A minibinder against Sphingomonas arsenate reductase

The binder covers a patch of Sphingomonas arsenate reductase made of a stretch of helix and several loops. The surface is rich in positive side chains, with small residues and prolines between them. All structures and outcomes here come from computation, and no affinity has been measured.

Target sequence: MKATIWHNPACGTSRKTLAILNESGADVTVIEYLGQPYTREKLEQLLRDSGMTAKDALRTRGTDAEERGLIEADDETVLEAMLQDPSYVNRPFVETEKGVRFCRPQDKVREIL

Starting binder: DDFFEEILRVFERFFGFIYRIYRVIRELIRELFERIDSEEEFNKLMDELHELLMEAAEERHGDRSEEEFYEEFDDYDEKVYLELLEIFQRNQ

Predicted complex (target, then binder):
């Protein structure tokens, strides 16, 4: 089974999600999204297929999102900020042949294995 | 020594309940002194640290919802990771 994880190695939840993927025997592609900004198409697809809005996926703690007014902004504004600076995208997203999950907590990844 | 003080200062800055994490700090220091020589090994150690810190932090959960607590803890965990990674890289 092929799996893609948008990974932040500094994040414990992201590391644990990757460990579950590796333990499952999946063929894992790791994208460190902080160094590879999302395309609009991919980010919209991840959000849509996980059932989330951009505001649902906004990372507020550890970013300047509140100072930038993103907590109160509409979804399109948040999405544009995420495209310009991937640090605003919460993590990790995982995609497999079975779907997309926002894996917080990490055990949600088991739903698509 | 300076190495120990750096590690302890990171934990003291982010986790006031150092008694609960003392064993974790000691094991982390021991692993770093045994010269973990790859980022892969460092990440495995950080995963163990995450579990122990999560357990210790859950007792300080208070009245926050589980989701609010989890988000706050994850912010601290990332900051700890980045500072320990810097210390690890300087001692390679």
């Amino acid at each position: 089974m092929k799996a893609t994880i948008w990974h932040n190695p500094a994040c414990g939840t992201s590391r644990k999600t990757l460990a579950i993927l590796n333990e499952s025997g999946a063929d894992v592609t790791v994208i460190e999204y902080l160094g590879q900004p999302y395309t609009r198409e991919k980010l919209e697809q991840l959000l849509r297929d996980s059932g989330m809005t951009a505001k649902d996926a906004l990372r507020t703690r550890g970013t300047d999102a509140e100072e930038r007014g993103l907590i109160e902004a509409d979804d399109e504004t948040v999405l544009e900020a995420m495209l310009q600076d991937p640090s605003y995208v919460n993590r990790p997203f995982v995609e497999t042949e079975k779907g997309v999950r926002f894996c917080r907590p990490q055990d949600k990844v088991r739903e698509i294995l | 020594d300076d190495f120990f003080e750096e590690i302890l200062r990171v934990f003291e800055r982010f986790f006031g309940f150092i008694y609960r994490i003392y064993r974790v700090i000691r094991e982390l220091i021991r692993e770093l002194f045994e010269r973990i020589d790859s980022e892969e090994e460092f990440n495995k150690l950080m995963d163990e640290l995450h579990e122990l810190l999560m357990e210790a932090a859950e007792e300080r959960h208070g009245d926050r919802s589980e989701e609010e607590f989890y988000e706050e803890f994850d912010d601290y965990d990332e900051k700890v990771y980045l500072e320990l990674l810097e210390i690890f890289q300087r001692n390679q």

The binder's third helix faces target Gly12, Arg15 and Lys16. Its fourth runs past target Pro9, Ala10, Arg59, Arg61, Arg91 and Arg104. Every replacement is in the binder, and each variant is made from and compared with the working design, the best one so far.

1. What do Glu51→Tyr, Tyr81→His and Leu82→Phe do to binding strength? Result: it is predicted to decrease. Glu51 forms a salt bridge with target Lys16, Tyr81 lies against target Pro9, Ala10 and Arg15, and Leu82 meets Ala10. The variant cannot be placed reliably, so its contacts are unknown. The lost charge pair or the altered nonpolar fit could be responsible.

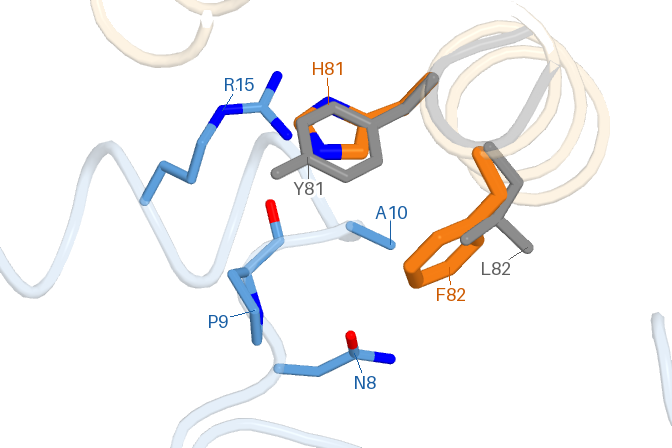
Tyr81→His and Leu82→Phe, laid onto the earlier pose near target Pro9, Ala10 and Arg15, with old side chains gray, new ones orange and target residues blue. These views use one predicted model apiece and draw its polar contacts as dashes; some don't hold up in repeat predictions, and the text doesn't count them.

2. How does a variant with Glu78→Arg and Leu82→Asp compare with the working design? Result: it probably underperforms. Glu78, in the fourth helix, pairs with target Arg59 and Arg91 and hydrogen-bonds to Asn8. No dependable pose emerges for the variant. Arginine would face like charges, while aspartate would put a charge against the methyl group of target Ala10.

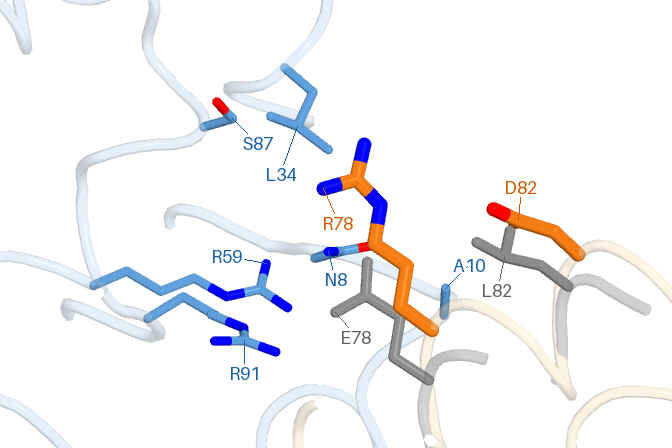
Glu78→Arg and Leu82→Asp with target Asn8, Ala10, Arg59 and Arg91.

3. What is the binding outcome of Asp47→Thr and Met54→Phe? Result: a predicted improvement. In the third helix, Thr47 trades a salt bridge to target Arg15 for a hydrogen bond and nestles against both Arg15 and Lys16. Its methyl group may suit their hydrocarbon stems. Binder His50 gains a hydrogen bond to Lys16, while Glu51 loses its salt bridge there. Position 54 has no steady target contact either way, but may still contribute. Both replacements are carried forward.

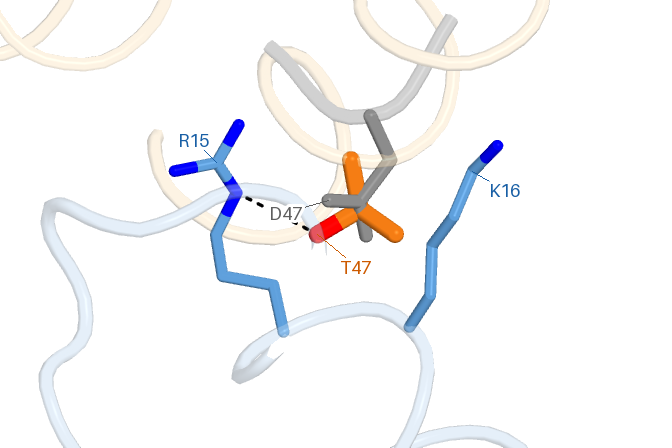
Asp47→Thr with target Arg15 and Lys16.

4. Would Glu71→Asp, Asp75→Tyr and Leu82→Tyr make this a poorer binder? Result: yes, a poorer one is predicted. Position 71 switches its salt bridge from target Arg104 to Arg61. Tyr75 settles against target Arg61 and Gly62, which aspartate only grazes. Tyr82 still meets target Ala10, but neighbouring Tyr81 loses touch with Arg15. The larger ring at 82 may disturb this end of the fourth helix, though no replacement is tested alone.

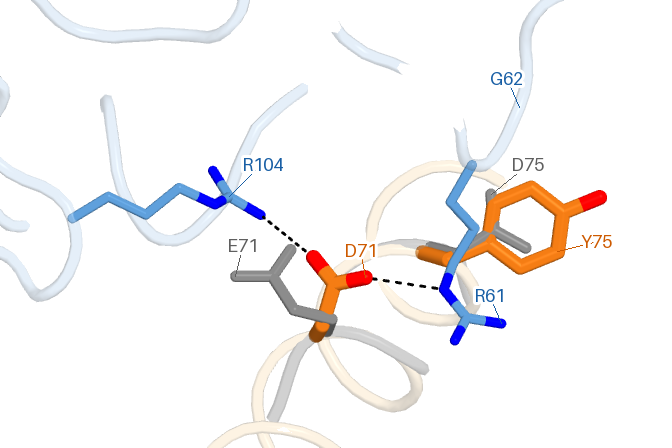
Glu71→Asp and Asp75→Tyr with target Arg61, Gly62 and Arg104.

5. Should we expect Leu45→Ala and His50→Tyr to improve the binder? Result: no, expect no meaningful change. Tyr50 covers target Gly12 and Lys16 as histidine does, but lacks its hydrogen bond to Lys16. Either ring seems able to use the room left by glycine. Position 45, also in the third helix, makes no steady target contact. The working design stays as it is.

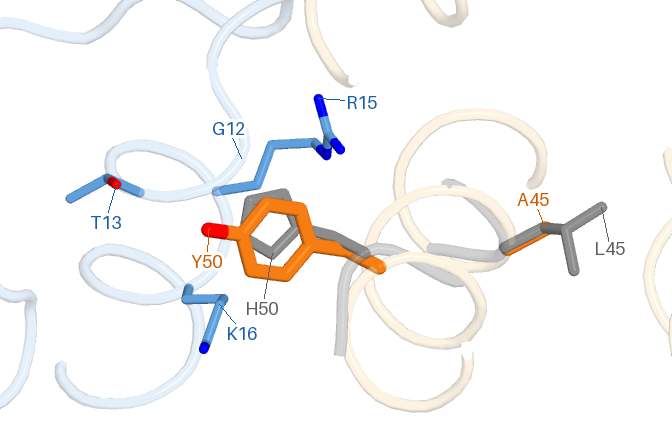
His50→Tyr and Leu45→Ala with target Gly12, Thr13, Arg15 and Lys16.

6. Is binding preserved, improved or reduced by His50→Tyr, Tyr70→Ile and Asp75→Tyr? Result: improved, by prediction. This time Tyr50 hydrogen-bonds to target Thr13. Position 70 gives up hydrogen bonds to target Thr13 and Gln106, and its isoleucine rests on Pro105, a natural nonpolar partner. Tyr75 spreads over target Arg61 and Gly62, and binder Glu51 regains its salt bridge with Lys16. Removing Tyr70 may free Thr13 for Tyr50, which would explain the difference from variant 5. All three replacements join the working design.

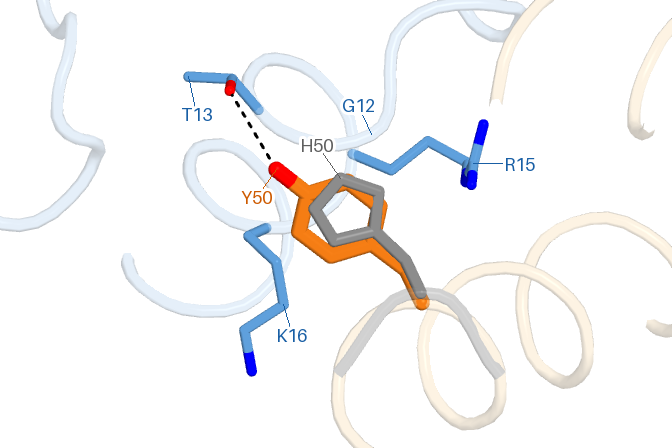
His50→Tyr with target Gly12, Thr13, Arg15 and Lys16.

7. How do Glu71→Lys and Leu82→Ile affect binding strength? Result: it is predicted to fall sharply. Glu71 pairs with target Arg104, while Leu82 now only brushes target Ala10. The variant's position on the target is uncertain. Repulsion between lysine and the nearby arginines is a plausible cause, though isoleucine also suits a helix less well than leucine.

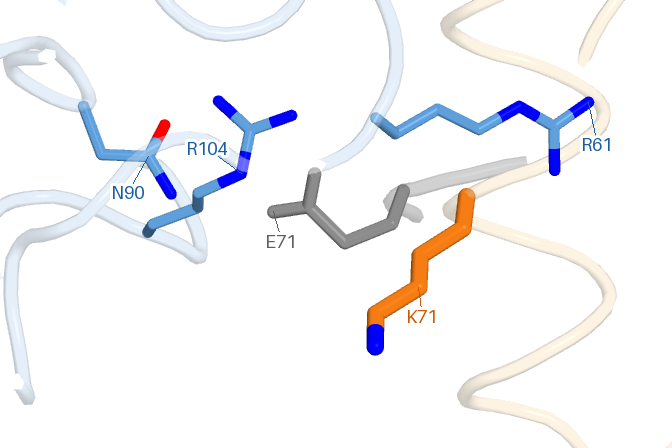
Glu71→Lys with target Arg61, Asn90 and Arg104.

8. How does a variant with Met46→Trp, Ile70→Met and Glu78→Trp measure up? Result: it probably falls far short of the working design. Met46, in the third helix, has a backbone hydrogen bond with target Arg15; Ile70 meets Pro105, and Glu78 pairs with Arg59. No trustworthy arrangement is found for the variant. The bulky tryptophans may crowd the interface, and the one at 78 removes a complementary charge.

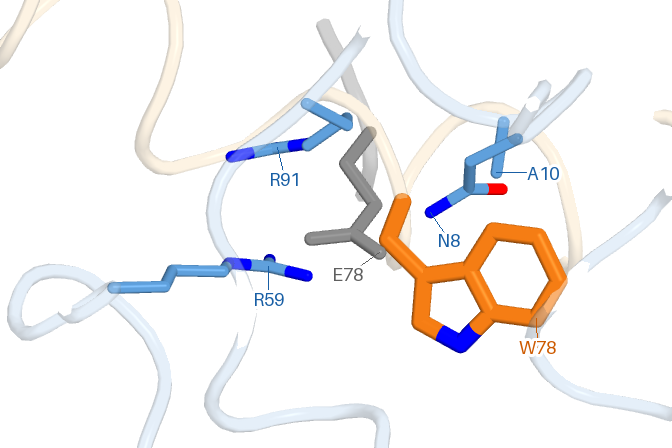
Glu78→Trp, laid onto the earlier pose near target Asn8, Ala10, Arg59 and Arg91.

9. What comes of Glu72→Asp and Glu78→Asp? Result: a large predicted reduction in binding. Both fourth-helix acids keep their salt bridges, Asp72 with target Arg61 and Asp78 with Arg59, although binder Ile70 leaves Pro105. The contacts do little to explain so large a drop. Shorter reach, or aspartate's weaker preference for helices, may matter even when charge is conserved.

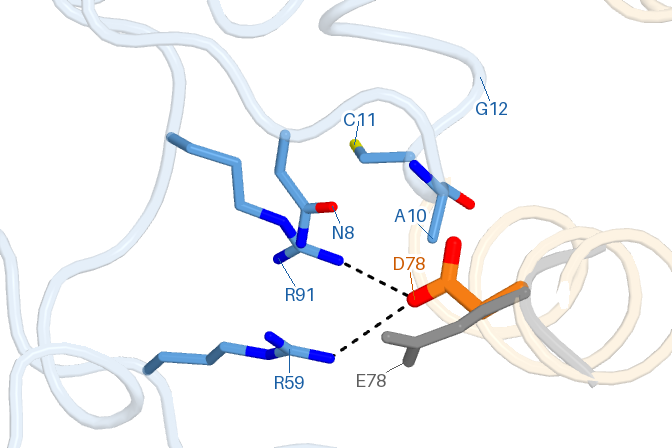
Glu78→Asp with target Asn8, Ala10, Arg59 and Arg91.

10. Suppose Met46→Ile and Tyr75→Phe were present: would the binder be poorer? Result: yes, far poorer in the prediction. Met46 adjoins target Arg15, and Tyr75 covers Arg61 and Gly62; the variant has no reliable placement. Phenylalanine keeps the ring and drops a hydroxyl with no identified hydrogen bond to the target. Suspicion therefore leans toward the branched isoleucine in the third helix, without proof.

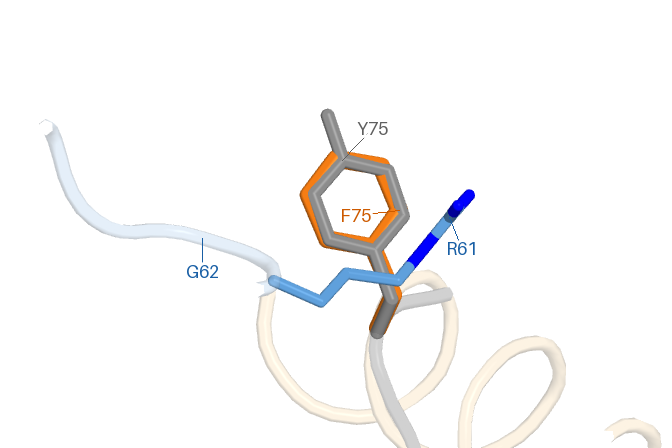
Tyr75→Phe with target Arg61 and Gly62.

11. If we introduce Asn43→Glu, Met46→Leu and Glu78→Asp, should the binder improve? Result: no, expect a steep decline. Asn43 skims target Pro9 and Arg15, Met46 sits by Arg15, and Glu78 reaches Arg59. The variant's binding geometry is unresolved. It shares Asp78 with variant 9 and the loss of methionine with variants 8 and 10, so either could be costly.

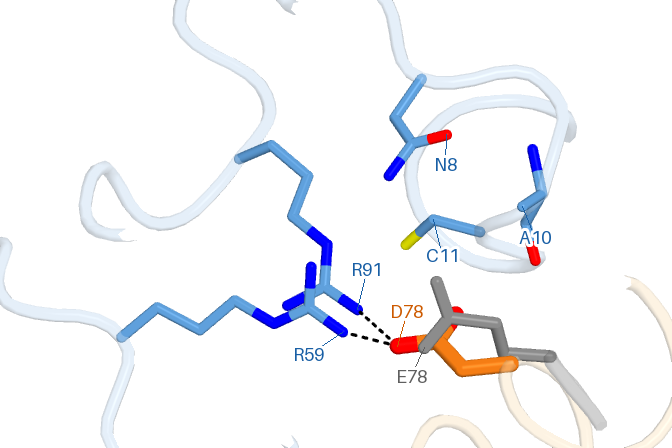
Glu78→Asp with target Asn8, Ala10, Cys11, Arg59 and Arg91.

12. With Met46→Phe, Glu71→Pro and Glu78→Ser, is binding preserved, improved or reduced? Result: greatly reduced, as modelled. The acids that pair with target Arg104 and Arg59 are both removed, and a rigid ring replaces methionine beside Arg15. Proline may also distort the fourth helix. With no credible pose, these explanations cannot be separated.

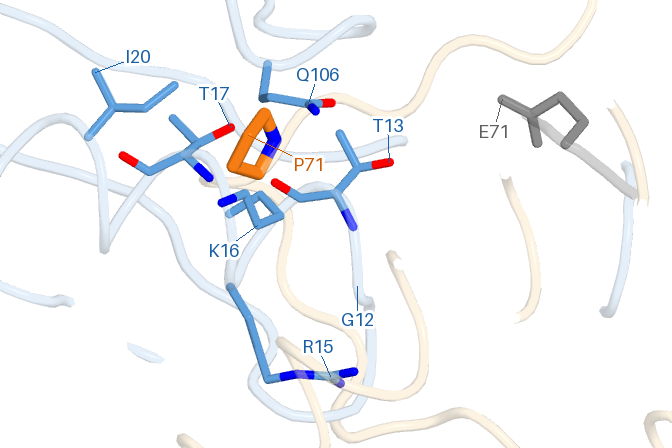
Glu71→Pro, laid onto the earlier pose, with target residues including Gly12, Thr13, Lys16 and Gln106.

13. What is the effect of Glu66→Asp, Ile70→Val and Glu72→Ile on binding strength? Result: a predicted decrease. Asp66 loses glutamate's faint contact with target Pro105. The smaller Val70 also leaves Pro105 and only grazes target Thr13 and Arg104. Ile72 touches target Arg61 but cannot form a salt bridge, and binder Tyr50 loses its hydrogen bond to Thr13. This part of the fourth helix appears to fit more loosely.

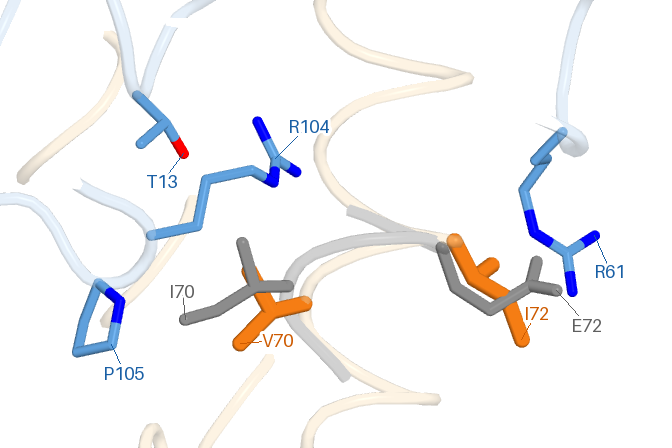
Ile70→Val and Glu72→Ile with target Thr13, Arg61, Arg104 and Pro105.

14. Where do Tyr50→Phe, Tyr75→Asp and Asp77→Glu leave the binder relative to the working design? Result: probably far behind. Phe50 loses target Gly12, Lys16 and the hydrogen bond to Thr13, barely reaching Arg15. Asp75 keeps contact with target Arg61 but not Gly62. Glu77 still pairs with Arg15 but loses the hydrogen bond to Gly12's backbone. Binder Met46 and Thr47 also lose contacts, suggesting that the third helix shifts. Glu78 gains contacts with target Asn8, Ala10 and Arg91, which apparently do not compensate.

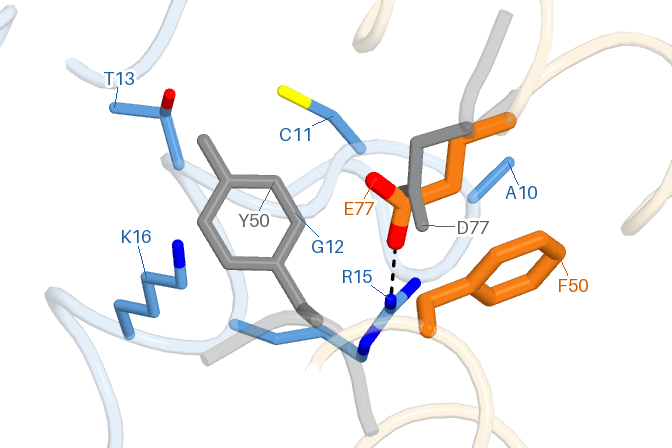
Asp77→Glu and Tyr50→Phe with target Gly12, Thr13, Arg15 and Lys16.

15. What is the outcome of Glu51→Asp, His61→Lys and Glu71→Asp? Result: a predicted improvement in binding. Asp51 keeps the salt bridge with target Lys16. Asp71 leaves target Arg104 to lie against and pair with Arg61, and binder Glu78 regains contact with Ala10. The binder's own Lys61, in a loop, has no steady target contact, like the histidine before it. Asp71 makes the same switch in variant 4, so its value may depend on its companions. All three replacements are kept.

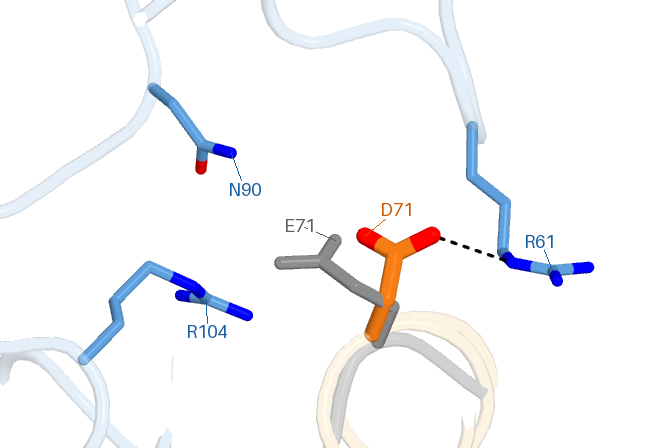
Glu71→Asp with target Arg61, Asn90 and Arg104.

16. Would Tyr19→Leu and Tyr50→His make the binder poorer? Result: yes, it is predicted to be poorer. His50 still covers target Gly12 and Lys16, but hydrogen-bonds to Lys16 instead of Thr13. Binder Thr47 gains a hydrogen bond to Arg15. The link to Thr13 may be the more useful one in this setting. However, position 19, in the second helix and without steady target contact, could act through the binder's fold.

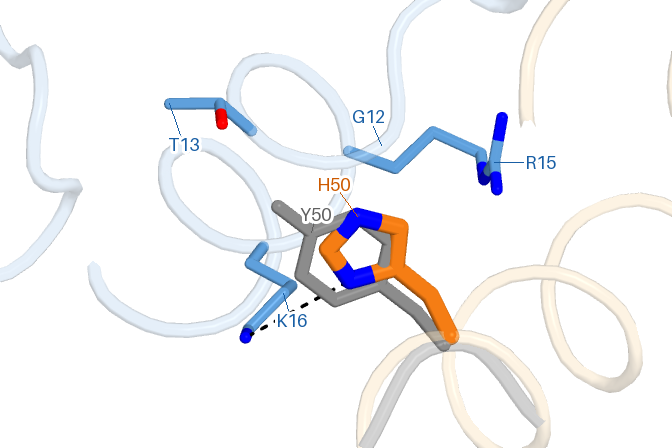
Tyr50→His with target Gly12, Thr13, Arg15 and Lys16.

The best design overall is variant 15, predicted to bind far better than the start, with a confidently modelled interface. It carries Asp47→Thr, His50→Tyr, Glu51→Asp, Met54→Phe, His61→Lys, Tyr70→Ile, Glu71→Asp and Asp75→Tyr.

Final binder: DDFFEEILRVFERFFGFIYRIYRVIRELIRELFERIDSEEEFNKLMTELYDLLFEAAEERKGDRSEEEFIDEFDYYDEKVYLELLEIFQRNQ

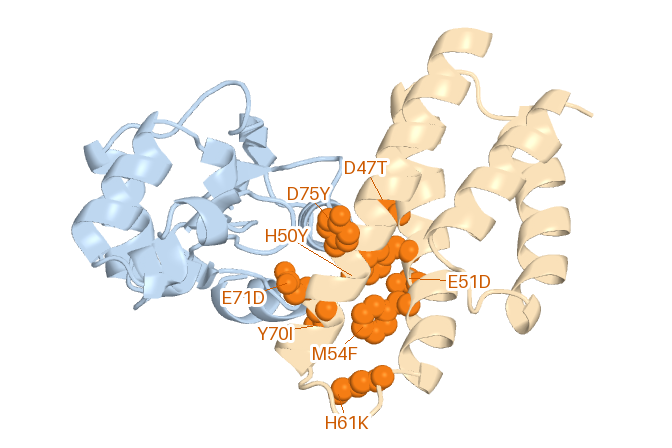
The final complex, with the target pale blue, the binder pale orange and side chains that differ from the start as orange spheres.

What does this target want from a binder? The predictions favor acids of suitable length opposite its positive side chains: binder Asp51 for target Lys16, Asp71 for Arg61, Asp74 for Arg104, Asp77 for Arg15 and Glu78 for Arg59. Asp74 also hydrogen-bonds to target Thr13, and Asp77 to the backbone of Gly12.

Between these charges, they favor close-fitting uncharged residues. Binder Met46 and Thr47 sit against target Arg15, Tyr50 covers Gly12 and reaches Thr13 with its hydroxyl, and Ile70 meets Pro105. Tyr75 covers target Arg61 and Gly62, while Tyr81 and Leu82 occupy the patch around Pro9 and Ala10.

They disfavor positive charge at binder position 71 or 78, and every variant that replaces Met46, Glu72, Glu78 or Leu82 is predicted to bind less well, even with a similar side chain. Since all replacements are made in groups, these preferences for single positions remain inferences.